User: The target is YhcF, a GntR-family DNA-binding transcriptional regulator from Bacillota.

Target sequence: MPWNFDNSIPIYLQIMNEIQRKIFSSELHPGDKLPSIRDLAKEANVNPNTMQKALQELEALGLIQTERTSGKFVTEEEAKILQLKESYIEDKLKPFLTEMKKLGLAKADVIDRITRCKEETT

Starting antibody Fv, numbered sequentially along each chain: VH: EVQLVQSGAEVKKPGSSVKVSCKASGGSFSSSPYSWVRQAPGQGLEWMGGISLLFGTINYAQKFQGRVTITADESTSTAYMELSSLRSEDTAVYYCARMVSKPEVRIIWGQGTLVTVSS VL: NFMLTQPHSVSESPGKTVTISCTRSSRDAWNPVKYWYQQRPGSAPTTVIYRYDERPSGVPDRFSGSIDSSSNSASLTISGLKTEDEADYYCQSNGDRGLGMVFGGGTKLTVL

The two are predicted to dock like this:
């Protein structure tokens, strides 16, 4: 069961984020062929049109490519994957640091607290 | 012609270490990871670990965690796998492998390096 | 963690068809079997199927791959068997995360 959706957020955005995490974590590898939209929608228990929208947005980002008669693939452009991974990380960090600054913490204070923070067991 | 050429066979004593090299030659490789896979006599293929220089990641199979070290030198297009605290059950052929994308996506394997561990 | 299970051996006569199964221990539509390798004695493995059902150049069209997501399985089918097809065959998928590779146990094909 890889999917747990929050109803307050558009489902296709959550699908996009999950697929991005799979690519950025190397669960999906460069050049991997994706299963059919129907199979993915069935596993996620979502409308096929919702899955298609998520994949279209990932294709627009350059993470997914359609090869004419062969289906959809993770891009083989590893440098593009790395670039987009770095942007994804930055998009998480900037709002976090902005919130910490609003609480009166300098970047050094945030780093110190991160160093002392207990990580969850995985 | 893209090739992976590995270092030669080795005979080792229990408790020692072995370092196997894998040199990529004969073409332009992508930034694809190096993977290390071993095969004990009469047995199947067993993944040991891999390294991606592009992503700065190294992963080891849990079975070998603490005994295996994988490194790579981009300037020489060479990857290395070092296995320490050798035992007789580490006798195997050790392969390196990489994905190539031209003319089509496939896995290319080195010729293999036999490591024999005996007293 | 998951396993890929293959039959230990299969045999068939020249000219006939054989199918080698590879079953994943748990279903995952995102990580089915992606590769099949042929390994002759004393040689390194070579790719005969990639991306589920595609053949590298030089691999005869009598080799075909397929997946069946309803049964968590993949198959390598070799039609028109020839004596040179006698080898060990391995299926392979990605590990759950990172750079991992998960191999099936291998199938020894004998052509009698």

Model: All structures and binding outcomes here are predictions, with no experiments behind them.

User: Heavy M99, in CDR-H3, only grazes target P30. Would M99Y hurt the predicted grip?

Model: No, it would improve it, and this mutant becomes the incumbent. Tyrosine rests against target H29 and P30 and hydrogen-bonds to the P30 backbone, probably supplying a polar anchor that methionine lacks.

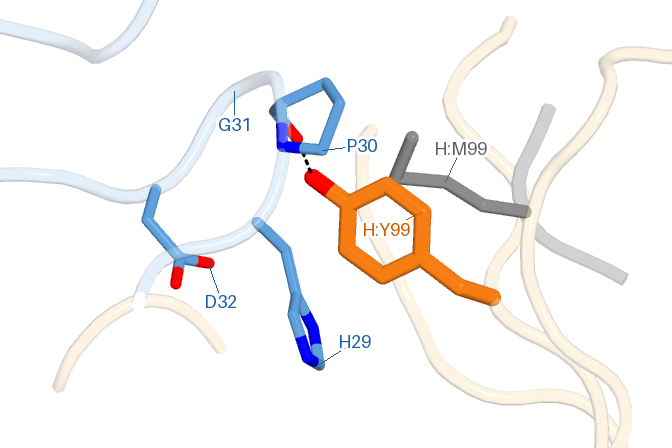
Heavy M99Y, old side chain gray and new orange, with target H29, P30, G31 and D32 in blue. Only one of the repeated predictions is pictured each time, with dashes for its possible hydrogen bonds; only those that persist from model to model count as bonds in the text.

User: Heavy F55, in CDR-H2, contacts target F24, I81, L82 and K85; light N94, in CDR-L3, hydrogen-bonds to target E27's backbone. Classify predicted binding with heavy F55S + light N94S as increased, decreased or unchanged.

Model: Decreased. Heavy S55 hydrogen-bonds to target S26 and K85 but loses the ring's packing, while light S94 hardly reaches target E27. Either loss could be responsible.

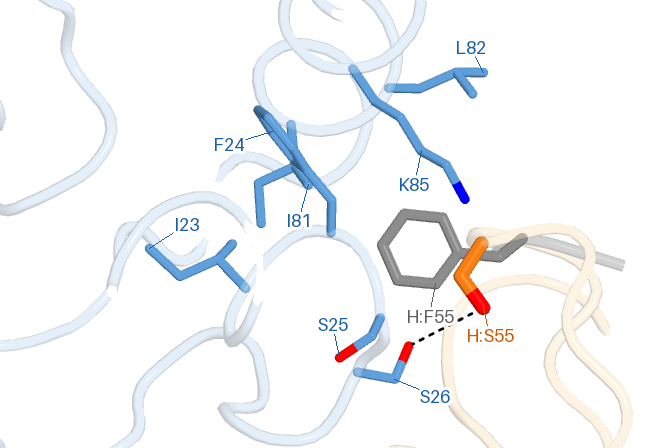
Heavy F55S with target F24, S26, I81, L82 and K85.

User: Heavy T57, in CDR-H2, has no stable contact; light D28, in CDR-L1, sits near the likewise negative target E43. Does heavy T57I + light D28G weaken or strengthen the modelled grip?

Model: It strengthens it, and both mutations join the incumbent. Isoleucine lies against target S25, and glycine removes a likely repulsion. Their contributions cannot be separated here.

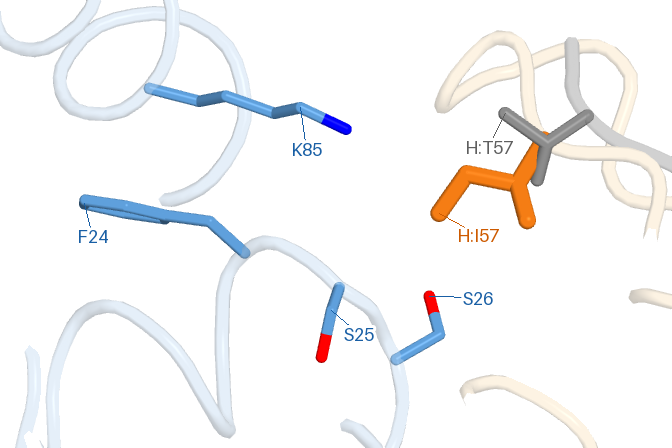
Heavy T57I with target F24, S25, S26 and K85.

User: Heavy S101, in CDR-H3, skims target P30, E76 and E78. Is S101R expected to increase affinity?

Model: No, little change is expected, so serine stays. Arginine contacts all three and forms a salt bridge with target E78, but desolvating and ordering it may offset the gain.

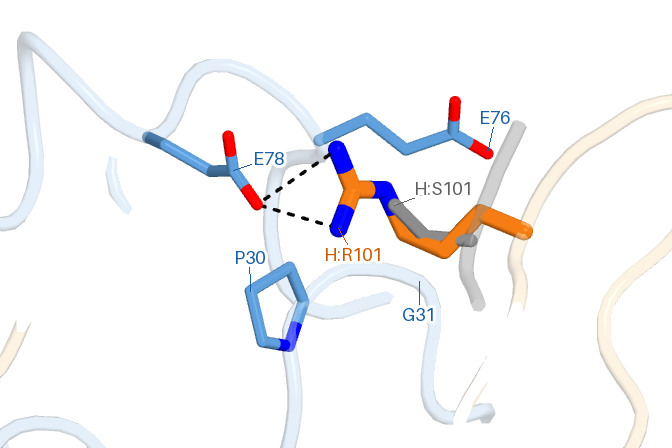
Heavy S101R with target P30, G31, E76 and E78.

User: Heavy I58 makes no lasting target contact. Is the I58L mutant a stronger predicted binder than the incumbent?

Model: No, about equivalent, and it is not kept. Leucine also fails to engage the target, which probably explains the tie.

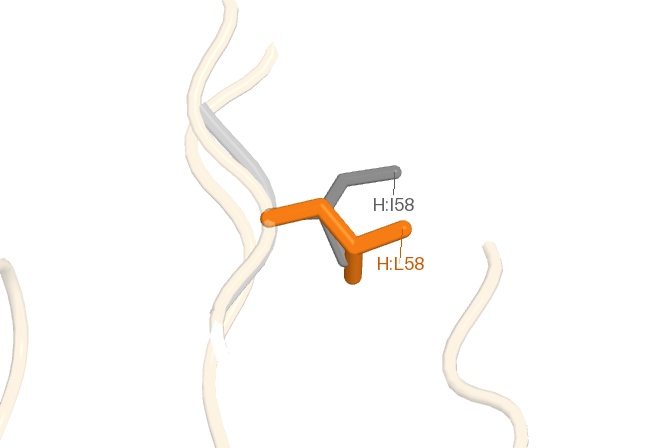
Heavy I58L, with no target residue close enough to draw.

User: Heavy I57 leans on target S25. What happens to binding with I57S?

Model: It is predicted to deteriorate. Serine merely brushes target S26, and light L99 loses its backbone hydrogen bond to that residue. Nonpolar bulk at heavy 57 seems to support this patch.

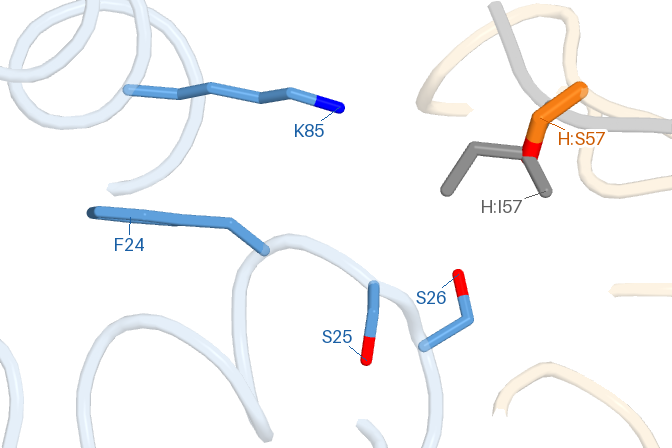
Heavy I57S with target F24, S25, S26 and K85.

User: Heavy Y99 contacts target H29, P30 and D32. Light W30, in CDR-L1, nestles among target W3, I19, K22, L28 and L40. Would heavy Y99W + light W30Q hurt the grip?

Model: Yes, predicted binding weakens greatly, and the pose shifts. Heavy W99 still meets target H29 but lacks tyrosine's hydrogen bonds; light Q30 just grazes target P35. Vacating the hydrophobic pocket is a plausible cause, though neither mutation is isolated.

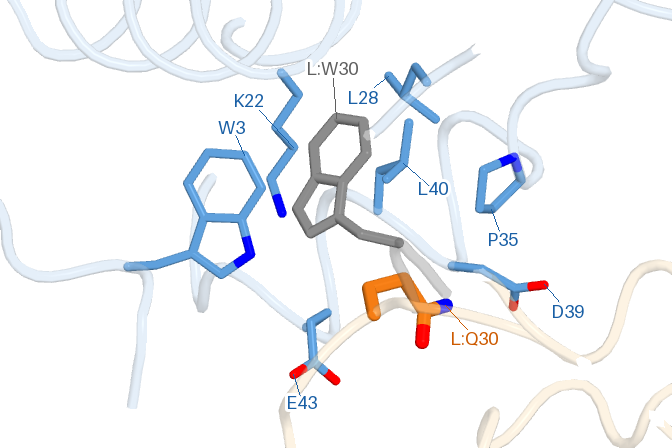
Light W30Q with target W3, K22, L28, P35 and L40.

User: Heavy V105 rests on target G31, and light D96 lies near the like charge of target E27. How would you classify the predicted effect of heavy V105Q + light D96N?

Model: Essentially unchanged, so neither is kept. Glutamine adds hydrogen bonds to target D32 and the P30 backbone, and asparagine removes the charge. Losses elsewhere, including light N31's hydrogen bond to target E27, may cancel those gains.

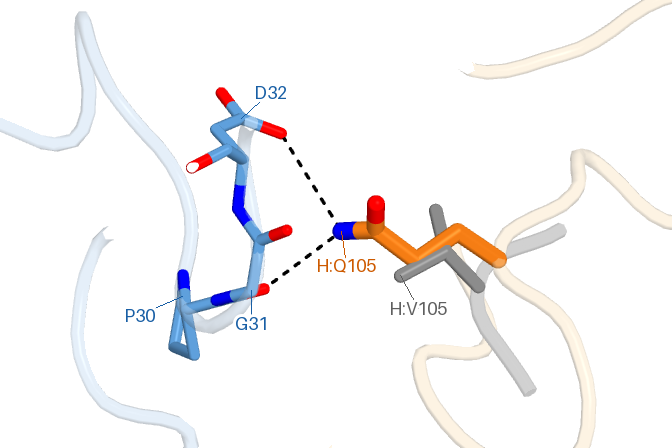
Heavy V105Q with target P30, G31 and D32.

User: Heavy I57 contacts target S25, while light G28 scarcely meets target E43. Does heavy I57T + light G28R weaken or strengthen the computed grip?

Model: It weakens it sharply. Threonine loses the packing, arginine forms no salt bridge with target E43, and light L99's backbone bond to target S26 disappears. This resembles heavy I57S, though the arginine may add its own cost.

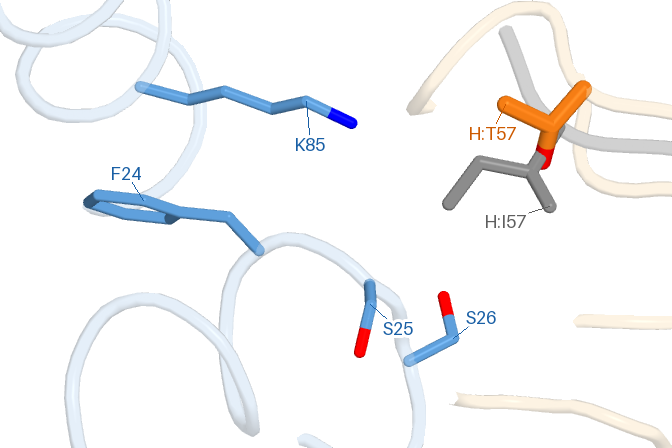
Heavy I57T with target F24, S25, S26 and K85.

User: Heavy F55 now lies against target P30, E78, I81 and L82. Is F55S alone expected to increase affinity?

Model: No, a decrease is expected. Serine keeps the backbone hydrogen bond to target K85 and adds a bond to S26, but these apparently cannot replace a ring covering nonpolar surface.

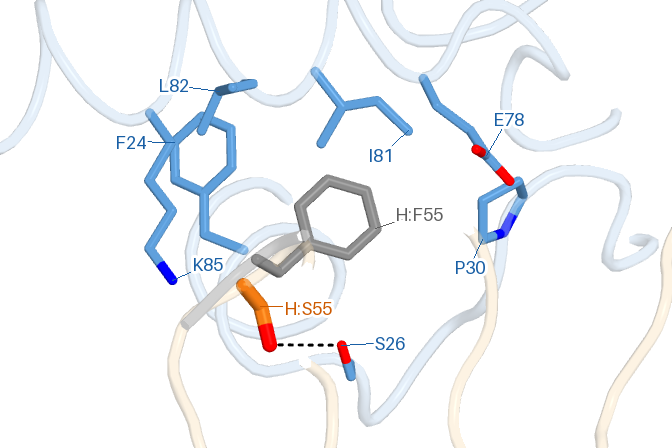
Heavy F55S with target S26, P30, E78, I81, L82 and K85.

User: Light N94 hydrogen-bonds to target D32 and the E27 backbone. Is the N94Y mutant a stronger binder than the incumbent?

Model: No, it is predicted to be far weaker. Tyrosine trades both bonds for contact with target H29, and light R51 loses its salt bridge to target E76. The site seems to suit a compact amide.

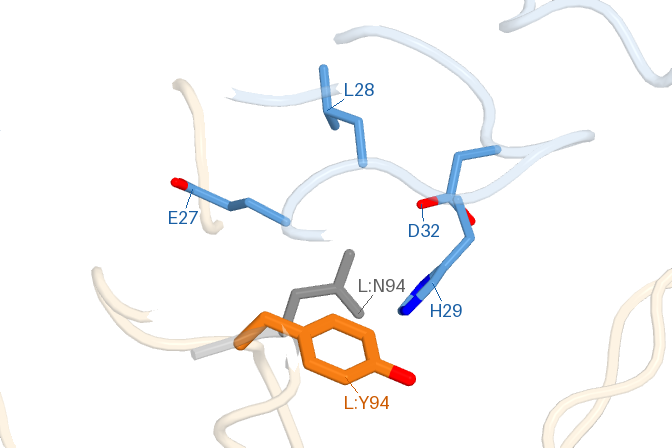
Light N94Y with target E27, L28, H29 and D32.

User: Light R27 touches target E43; light Y52, in CDR-L2, lies along target K33 and hydrogen-bonds to its backbone. What happens with light R27K + Y52R?

Model: Modelled binding deteriorates. Light R52 adds a bond to target L34's backbone, but light K27 holds no contact and heavy Y99 loses its bond to target D32. The losses may outweigh the gain, with neither mutation singled out.

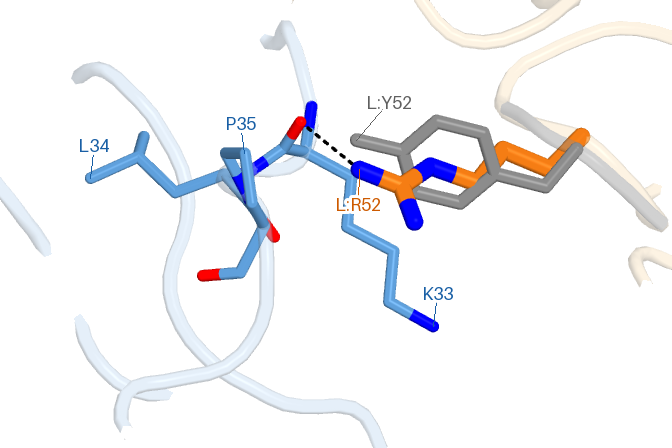
Light Y52R with target K33, L34 and P35.

User: Heavy S101 still skims target P30, E76 and E78, and light G28 grazes target E43. Would heavy S101R + light G28S hurt the predicted grip?

Model: No, it would improve it, and both enter the incumbent. Arginine forms a salt bridge with target E76 and contacts E78. Light S28 hardly touches the target, but light A29 and W30 gain contact with target P35. Since heavy S101R alone ties, the serine or the pairing probably matters, perhaps by adjusting CDR-L1.

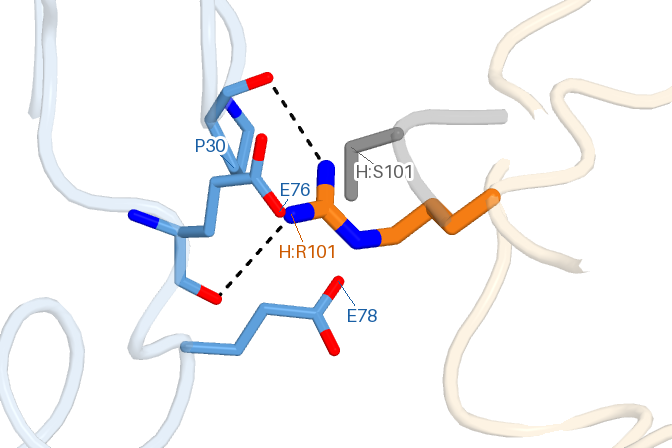
Heavy S101R with target P30, E76 and E78.

User: Light W30 sits among target W3, I19, K22, L28, P35 and L40; light G95 brushes target E27. Classify predicted binding with light W30Y + G95F.

Model: Greatly decreased. No reliable pose emerges, so contacts cannot explain it. Tyrosine might underfill the pocket, or phenylalanine might crowd CDR-L3.

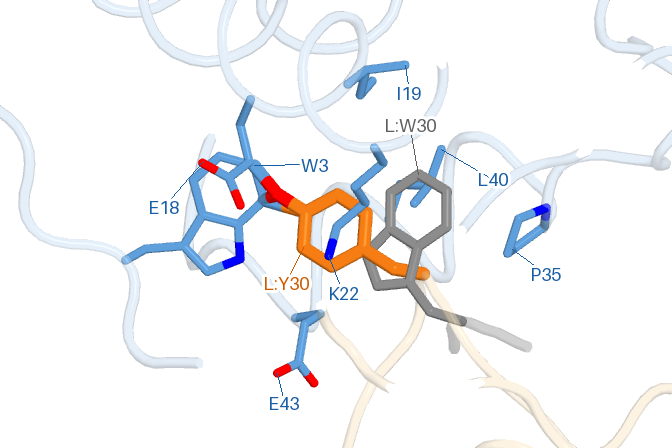
Light W30Y with target W3, I19, K22, P35 and L40.

User: Heavy I57 now contacts target S25 and S26. Does I57V weaken or strengthen the modelled grip?

Model: Neither appreciably, so isoleucine stays. Valine touches the patch only lightly, but its branched, nonpolar side chain apparently suffices.

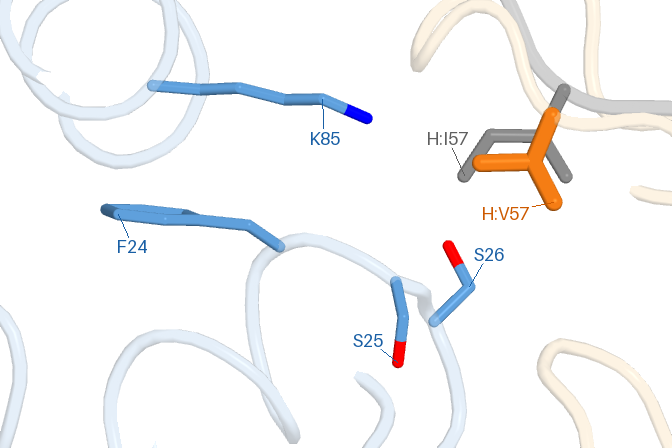
Heavy I57V with target F24, S25, S26 and K85.

User: Light W30 fills its pocket, and light N94 bonds to target E27 and D32. Is light W30D + N94E expected to increase affinity?

Model: No, a large decrease is expected, with no dependable pose to interpret. Plausibly, aspartate suits the hydrophobic pocket poorly and glutamate repels the target's nearby acids.

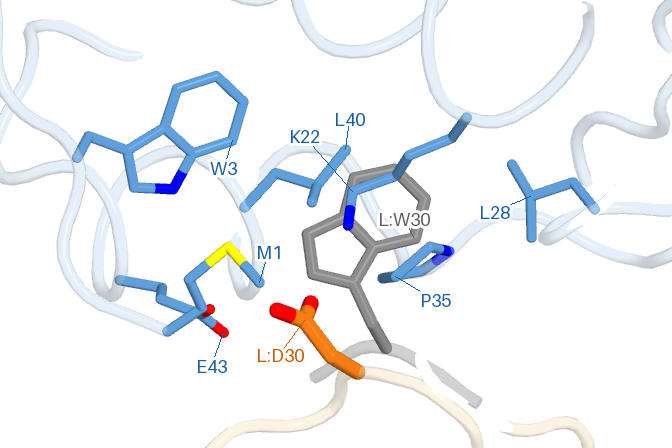
Light W30D, laid onto the earlier design's pose, with target W3, K22, L28, P35 and L40.

User: Heavy Y99 rests on target H29 and hydrogen-bonds to the P30 backbone. Is the Y99R mutant a stronger predicted binder than the incumbent?

Model: No, roughly equivalent, so tyrosine stays. Arginine preserves the backbone bond, and a salt bridge to target E76 may compensate for leaving H29.

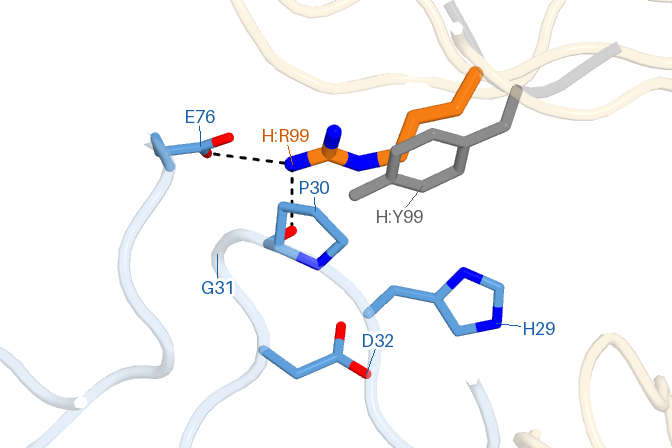
Heavy Y99R with target H29, P30, D32 and E76.

User: Which design is best overall?

Model: The incumbent, carrying heavy T57I + M99Y + S101R and light D28S, is predicted to bind far better than the start, with a confidently modelled interface.

Its sequence: VH: EVQLVQSGAEVKKPGSSVKVSCKASGGSFSSSPYSWVRQAPGQGLEWMGGISLLFGIINYAQKFQGRVTITADESTSTAYMELSSLRSEDTAVYYCARYVRKPEVRIIWGQGTLVTVSS VL: NFMLTQPHSVSESPGKTVTISCTRSSRSAWNPVKYWYQQRPGSAPTTVIYRYDERPSGVPDRFSGSIDSSSNSASLTISGLKTEDEADYYCQSNGDRGLGMVFGGGTKLTVL

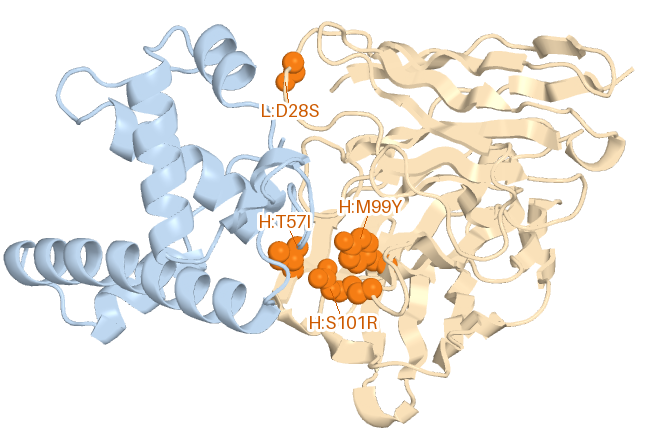
The final complex, target pale blue and binder pale orange, with side chains that differ from the start as orange spheres.

User: What does this target want from a binder?

Model: The predictions favor two aromatic anchors: heavy F55 against target I81 and L82, and light W30 among target W3, I19, L28 and L40, although the evidence for the tryptophan comes only from double mutants. They also favor a compact amide at light 94 for target E27 and D32, isoleucine or valine at heavy 57, and tyrosine or arginine at heavy 99 to reach target P30's backbone. A small, neutral light 28 appears suitable, and heavy R101 shows a gain only alongside light S28.

Avoid shrinking the anchors, placing small polar residues at heavy 57, or crowding light 94. Extra hydrogen bonds and salt bridges do not by themselves guarantee better predicted binding.